# Reading an antibody interface with a CopG family regulator

The starting design was an antibody Fv placed against a bacterial CopG family transcriptional regulator.

Target sequence: MSKHEEIHEAAQRVEVPLSDYMVRLFAEELPFVDSMSRGRIYELLREHKAAGKPEITSQEELPAEIRELMDL

Starting design: VH: EVKLVESGGDLVKPGGSLKLSCAASGFTLSDHIMSWVRQTPDKRLEWVATIGRLSSYTYYPDSVKGRFTISRDNAKNTLYLQIDSLKSEDTAIYFCARHQIGDSSFYWGQGTSVTVSS VL: DIVMTQSPATLSVTPGDRVSLSCRASQTIGKGVHWYQQKSHESPRLLIKFASTLESGIPSRFSGSGSGSDFTLSINSVEPEDVGVYYCQNNYEIPLTFGGGTKLEIK

Predicted starting complex, target first:
Amino acid sequence: MSKHEEIHEAAQRVEVPLSDYMVRLFAEELPFVDSMSRGRIYELLREHKAAGKPEITSQEELPAEIRELMDL
Amino acid sequence: EVKLVESGGDLVKPGGSLKLSCAASGFTLSDHIMSWVRQTPDKRLEWVATIGRLSSYTYYPDSVKGRFTISRDNAKNTLYLQIDSLKSEDTAIYFCARHQIGDSSFYWGQGTSVTVSS
Amino acid sequence: DIVMTQSPATLSVTPGDRVSLSCRASQTIGKGVHWYQQKSHESPRLLIKFASTLESGIPSRFSGSGSGSDFTLSINSVEPEDVGVYYCQNNYEIPLTFGGGTKLEIK
């Protein structure tokens, strides 16, 4: 529970549906992303949700800019 | 069973080089973020290198950047650390560490000892 | 860089004592802290992840708490096998940094 609760403060606050797999991937990778890029990633995830797009379930489904910012 | 076994530690002179190895078994190395962490004689722990899944990125602290190179050979399921331009402050036990799935906490190998002495 | 400061440096206790080990981060890091135990001549072992989640297989006498910059590892009844050095680790951002350790010993 606590890993998923407190992986990274910004990831915890984004309500974009990520599959369990993608939540774990983000928890593992976000420490390696600089703080400005993390802010942009969270913005893009909010936009994904606001656009009504389906839950992201794999790296290939990530918006291209998020993939670049996470070096995926 | 998951195992990480480091080797290649030795006594070397300042300015020398070593290549450390970490043989992984019980899991596919390329599926994990992998790191090297060293423990100096005063028992302090210092992260010194990370390589991403499938070698997608590498990162180092400033203290070793330019001197240390992390790499892996996926066919051999083996992680490496090349350590060049060795200094006395590089004297430490070097641990291979696997980042655990979902939380990036460390599962530690057994360590290999590097001593840098004139 | 995030500096992790542990106190006390050494804690001498009697079996059965309740103890608390402190770790303070130099900036807020949410719950981005893992705790490790290192016994003499062994590698570190994960105890607590994300400040408060007990790792599978770790005795329930261990617990963790805190968020932000102040974190605590507690042992509610120390046993002789708990002797060793305890480290907190910043897992919020690189460089991944460790506290200086708290040595737990039996009087």

Every verdict on binding came from a predicted interface, so neither structures nor outcomes were measured. Numbering is sequential along each chain and follows no antibody scheme.

The Fv sat around target Phe32, enclosing it with heavy-chain Ile33, Thr50, Tyr57, Tyr59 and His99 and light-chain Ile94. Heavy-chain Arg53 formed salt bridges with target Glu28 and Glu29, as did light-chain Glu93 with target Arg38. The backbones of heavy-chain Gly102 and light-chain Ile94 hydrogen-bonded to target Glu28 and Pro31, respectively. Each design was built from and compared with the incumbent, the best so far.

## 1. Heavy-chain Gln100Gly and Gly102Ser

Heavy-chain Gln100Gly with Gly102Ser underperformed the start in silico. In CDR-H3, Gln100 had grazed target Glu28 while Gly102 hydrogen-bonded to it. Exchanging glycines may have altered the loop's shape, but the design could not be placed reliably.

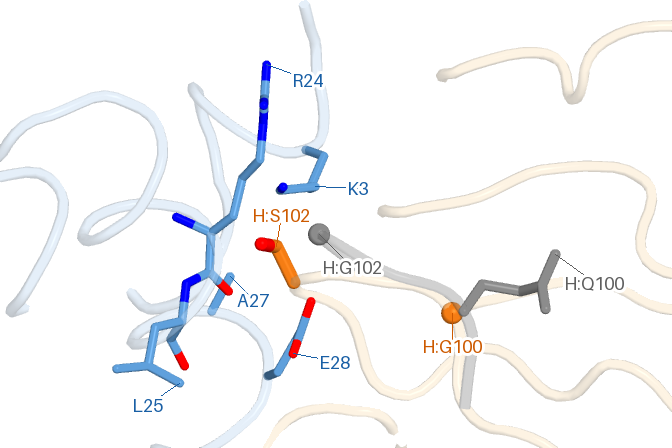
Heavy-chain Gln100Gly and Gly102Ser overlaid on the earlier pose near target Arg24 and Glu28, with old side chains gray, new ones orange and target residues blue. Each close-up shows one of several predicted models, with close polar atoms joined by dashes; only those that persist from model to model count as bonds in the text.

## 2. Heavy-chain Gln100Arg and light-chain Tyr92Thr

Pairing heavy-chain Gln100Arg with light-chain Tyr92Thr was computed to be unfavorable. The pair added charge near target Glu28 and removed a CDR-L3 ring that had leaned on target His8. Without a dependable pose, neither mutation could be singled out.

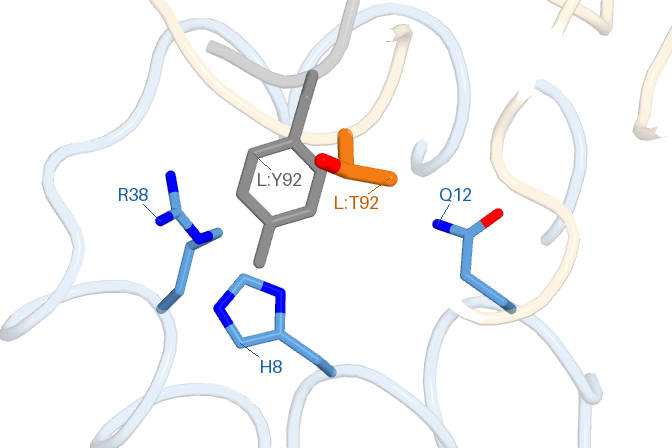
Light-chain Tyr92Thr with target His8, Gln12 and Arg38.

## 3. Heavy-chain Tyr57Ser and light-chain Glu93Leu

Heavy-chain Tyr57Ser plus light-chain Glu93Leu outperformed the start in silico and became the incumbent. In CDR-H2, serine exchanged tyrosine's contacts with target Glu29 and Phe32 for a hydrogen bond to target Asp71. In CDR-L3, leucine gave up the salt bridge and only brushed the target, but the light-chain Tyr92 backbone now hydrogen-bonded to target Arg38. The new bonds may have outweighed the losses.

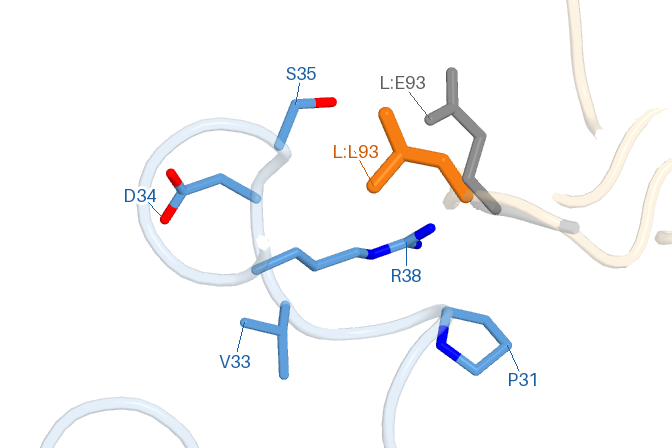
Light-chain Glu93Leu beside target Pro31, Val33, Asp34 and Arg38.

## 4. Heavy-chain Ser57Asn and light-chain Asn91Asp

With heavy-chain Ser57Asn and light-chain Asn91Asp, the design was expected to be a much weaker binder. Serine had bonded to target Asp71, and CDR-L3 Asn91 had skimmed target Pro31. No trustworthy pose emerged, so a disrupted bond or an unwelcome charge near this acidic target remained guesses.

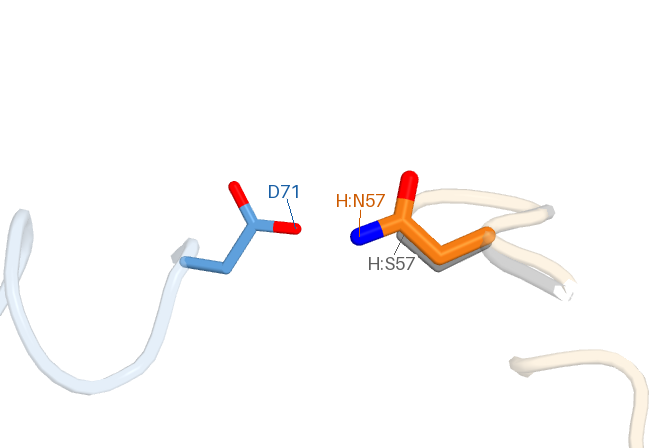
Heavy-chain Ser57Asn overlaid on the earlier pose beside target Asp71.

## 5. Light-chain Leu96Phe

Light-chain Leu96Phe was expected to hurt considerably. The CDR-L3 leucine had just reached target Pro31. A rigid ring may have fitted poorly there, though the placement was too uncertain to show it.

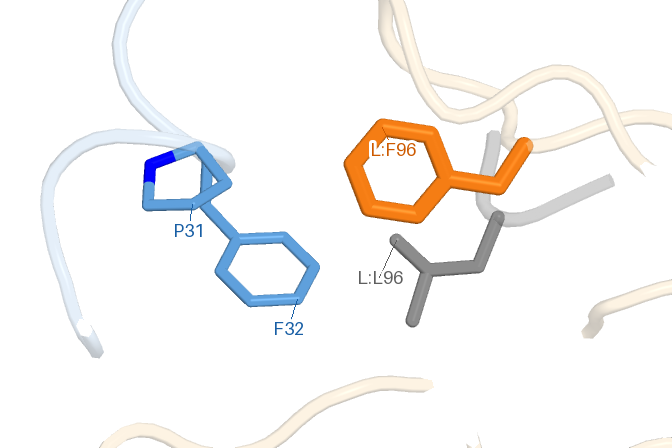
Light-chain Leu96Phe near target Pro31 and Phe32.

## 6. Heavy-chain Gly52Lys

Heavy-chain Gly52Lys was computed to be strongly favorable and was carried forward. Where glycine had made no lasting contact, the CDR-H2 lysine lay along target Glu29 and Phe32, formed a salt bridge with Glu29 and hydrogen-bonded to the backbones of target Met70 and Asp71. The pose shifted, bringing heavy-chain Leu54 against target Leu25, Glu29 and Leu72. Lysine apparently suited this site because its hydrocarbon stem could meet the ring while its amine reached the oxygens.

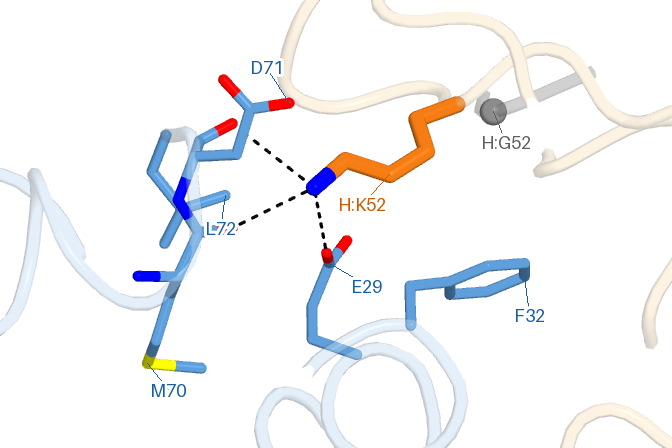
Heavy-chain Gly52Lys among target Glu29, Phe32, Met70 and Asp71.

## 7. Heavy-chain Thr50Phe and light-chain Tyr92Phe

The combination of heavy-chain Thr50Phe and light-chain Tyr92Phe underperformed badly in silico. Heavy-chain position 50, in CDR-H2, still met target Phe32, and light-chain position 92 kept its backbone bond to target Arg38 while reaching target His4. Heavy-chain Lys52 gained a salt bridge to target Asp71, and heavy-chain Leu54 left target Glu29. These contacts did not explain the drop, though crowding around Phe32 was plausible.

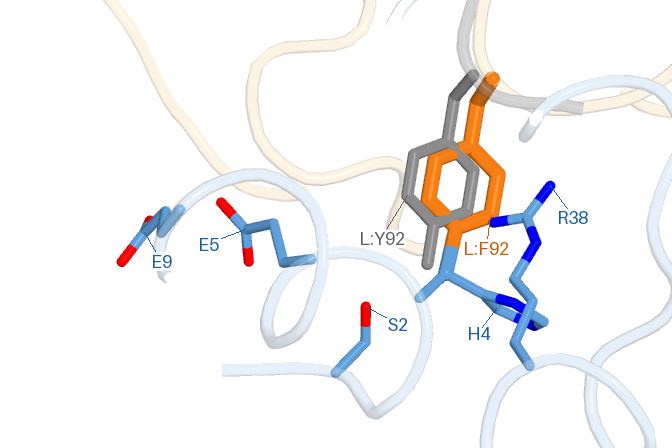
Light-chain Tyr92Phe with target His4, Glu9 and Arg38.

## 8. Light-chain Tyr92Phe and Ile94Trp

Light-chain Tyr92Phe with Ile94Trp roughly matched the incumbent in silico and was not kept. Both CDR-L3 positions retained their backbone bonds, Phe92 reached target Glu9, and tryptophan rested on target Phe32 as isoleucine had. Reliance on backbone bonding may explain the tolerance. The result also pointed to heavy-chain Thr50Phe as the previous design's liability, without isolating it.

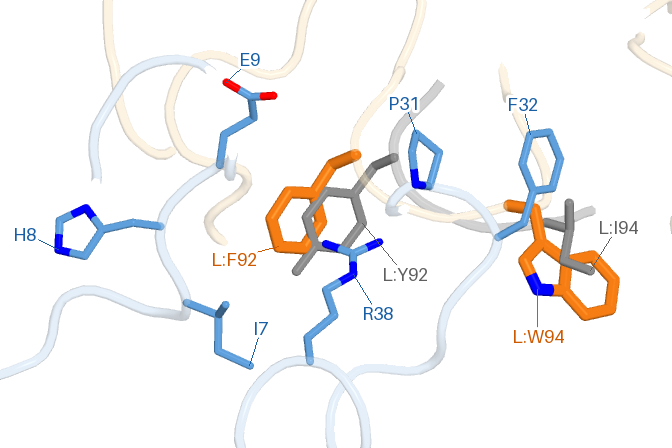
Light-chain Tyr92Phe and Ile94Trp beside target Glu9, Pro31, Phe32 and Arg38.

## 9. Heavy-chain Asp103Thr

Heavy-chain Asp103Thr was computed to be about neutral, and the incumbent stayed. Both residues made only glancing contact from CDR-H3 with target Glu28, suggesting there was little repulsion to relieve.

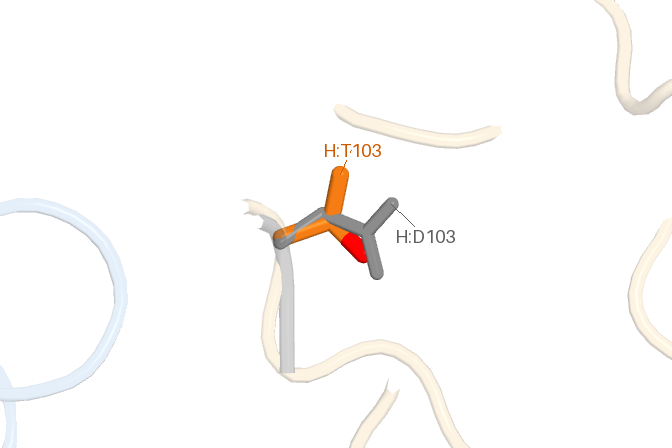
Heavy-chain Asp103Thr, with no target residue close enough to draw.

## 10. Heavy-chain Ser55Arg and light-chain Lys31Arg

Together, heavy-chain Ser55Arg and light-chain Lys31Arg were expected to make little difference and were set aside. The CDR-H2 arginine replaced a bond to the backbone of target Asp71 with a salt bridge to its side chain. The CDR-L1 arginine paired with target Glu9, whereas lysine had touched target Met1 and Glu5. The new salt bridges perhaps only repaid the contacts surrendered.

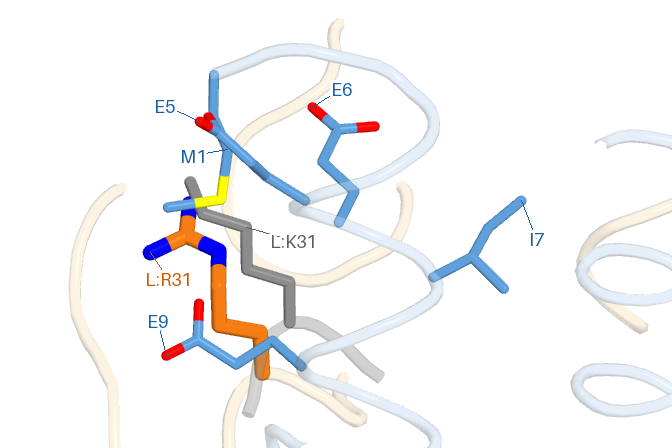
Light-chain Lys31Arg near target Met1, Glu5 and Glu9.

## 11. Heavy-chain Ser104Tyr

Heavy-chain Ser104Tyr was computed to be strongly unfavorable. The CDR-H3 serine had scarcely met target Glu28, while tyrosine settled against target Ala27. That contact offered no explanation, although the added bulk may have strained the loop.

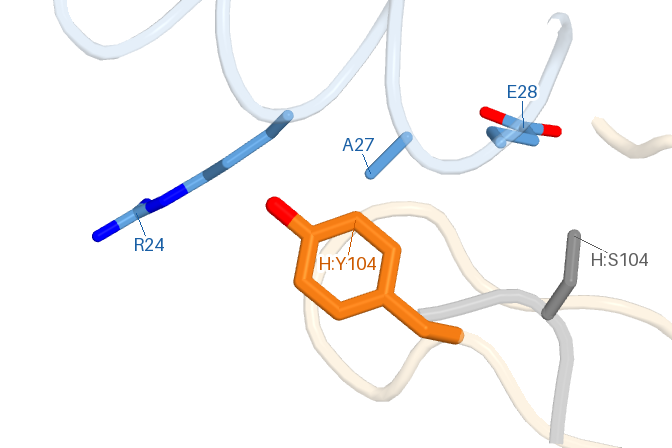
Heavy-chain Ser104Tyr with target Arg24, Ala27 and Glu28.

## 12. Light-chain Phe50Pro and Leu93Phe

Light-chain Phe50Pro plus Leu93Phe came out about level in silico, leaving the incumbent in place. CDR-L2 lost its contact with target Glu6, while the new CDR-L3 ring engaged target Val33 and Asp34 more closely than leucine had. The effects may have cancelled, or both may have been small.

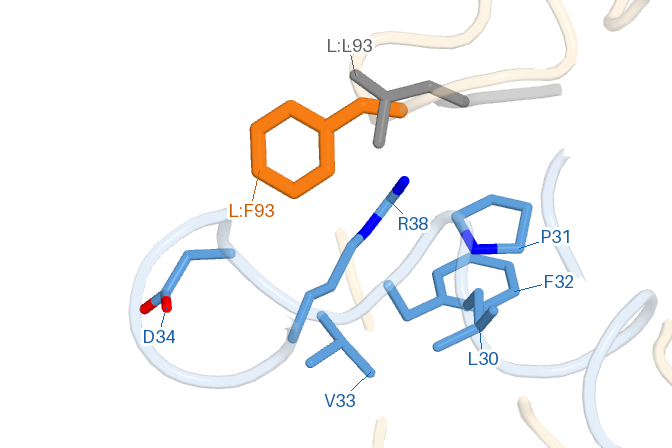
Light-chain Leu93Phe beside target Val33, Asp34 and Arg38.

## 13. Heavy-chain Gly102Arg

Heavy-chain Gly102Arg gave a design expected to be a weaker binder. The backbone bond to target Glu28 disappeared, and the arginine lay against target Arg24. Both the lost bond and the neighboring positive charges probably contributed.

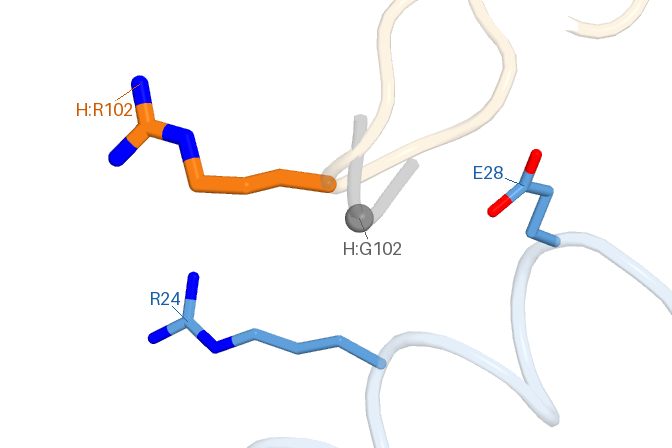
Heavy-chain Gly102Arg with target Arg24 and Glu28.

## 14. Heavy-chain Ile101Arg and light-chain Leu93Met

Heavy-chain Ile101Arg with light-chain Leu93Met was expected to help, and both joined the incumbent. Isoleucine had only grazed target Glu28, but arginine formed a salt bridge with it and bonded through its backbone to target Arg24. Methionine replaced leucine's faint contacts with closer ones to target Ser35 and Arg38. Heavy-chain Lys52 and Ser55 also gained interactions with target Asp71. Arginine seemed better aimed here than one position along CDR-H3, though the two mutations' shares could not be separated.

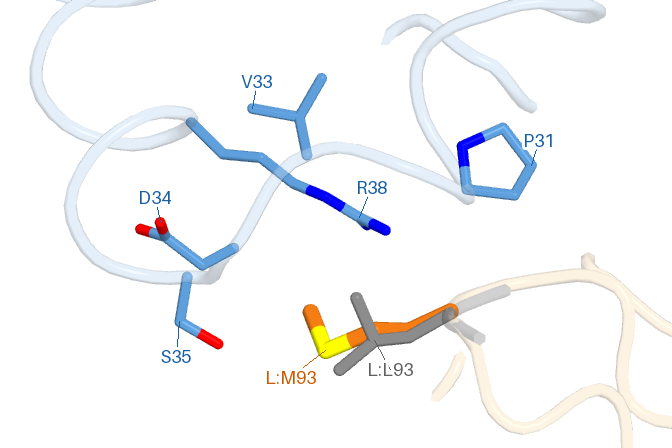
Light-chain Leu93Met near target Ser35 and Arg38.

## 15. Heavy-chain Tyr59Met

Heavy-chain Tyr59Met left predicted binding essentially unchanged and was not adopted. Methionine preserved this CDR-H2 contact with target Phe32, although heavy-chain Lys52 slipped off the ring. A nonpolar surface apparently sufficed.

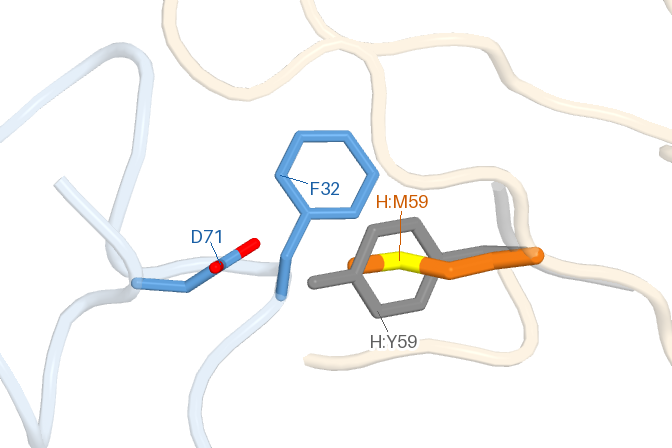
Heavy-chain Tyr59Met with target Phe32 and Asp71.

## 16. Heavy-chain Arg53Gln and light-chain Leu96Trp

The design carrying heavy-chain Arg53Gln and light-chain Leu96Trp underperformed in silico. Tryptophan reached target Pro31 and Phe32, but glutamine forfeited the CDR-H2 salt bridge to target Glu28. The pose moved, separating heavy-chain Ile33, Lys52 and Leu54 from target Glu28, Asp71 and Leu25, respectively. Lost charge, added bulk or both could have been responsible.

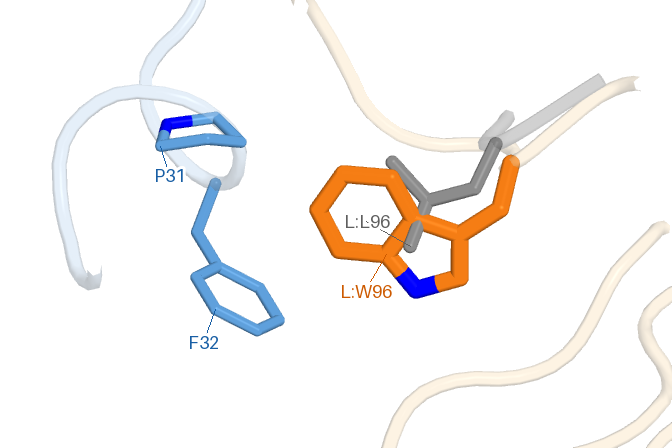
Light-chain Leu96Trp beside target Pro31 and Phe32.

## What the target wants

Design 14 was the best overall and was expected to be a much stronger binder than the start. It carried heavy-chain Gly52Lys, Tyr57Ser and Ile101Arg and light-chain Glu93Met, the last reached by way of leucine.

Final design: VH: EVKLVESGGDLVKPGGSLKLSCAASGFTLSDHIMSWVRQTPDKRLEWVATIKRLSSSTYYPDSVKGRFTISRDNAKNTLYLQIDSLKSEDTAIYFCARHQRGDSSFYWGQGTSVTVSS VL: DIVMTQSPATLSVTPGDRVSLSCRASQTIGKGVHWYQQKSHESPRLLIKFASTLESGIPSRFSGSGSGSDFTLSINSVEPEDVGVYYCQNNYMIPLTFGGGTKLEIK

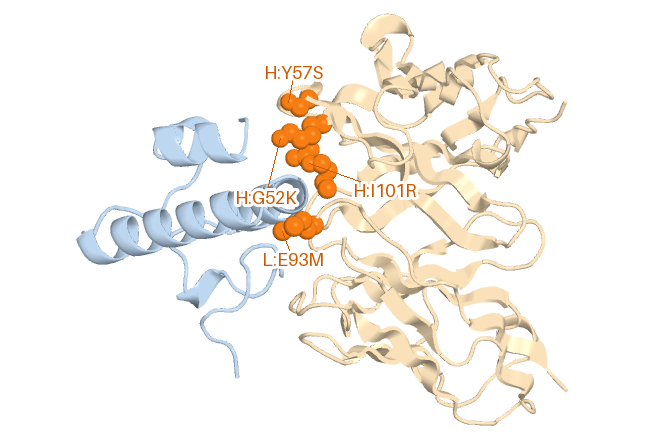
The final complex, with the target pale blue, the binder pale orange and side chains differing from the start as orange spheres.

The predictions favored long, positive side chains directed at target Glu28, Glu29 and Asp71. Heavy-chain Lys52 was the clearest case, accompanied by Arg53 and Arg101, while small, polar Ser55 and Ser57 on the same chain bonded to target Asp71. They also favored nonpolar contact with target Phe32 from heavy-chain Ile33, Thr50 and Tyr59 and light-chain Ile94, the last two tolerating other hydrophobic residues. Heavy-chain Leu54, an uncharged light-chain residue 93, and backbone bonds from heavy-chain Gly102 and light-chain Tyr92 and Ile94 completed the interface.

The predictions disfavored arginine beside target Arg24 at heavy-chain 102, and aromatic bulk at heavy-chain 104, light-chain 96 and probably heavy-chain 50. Added positive charge fared best where it reached an acidic partner from a position that had previously made little contact.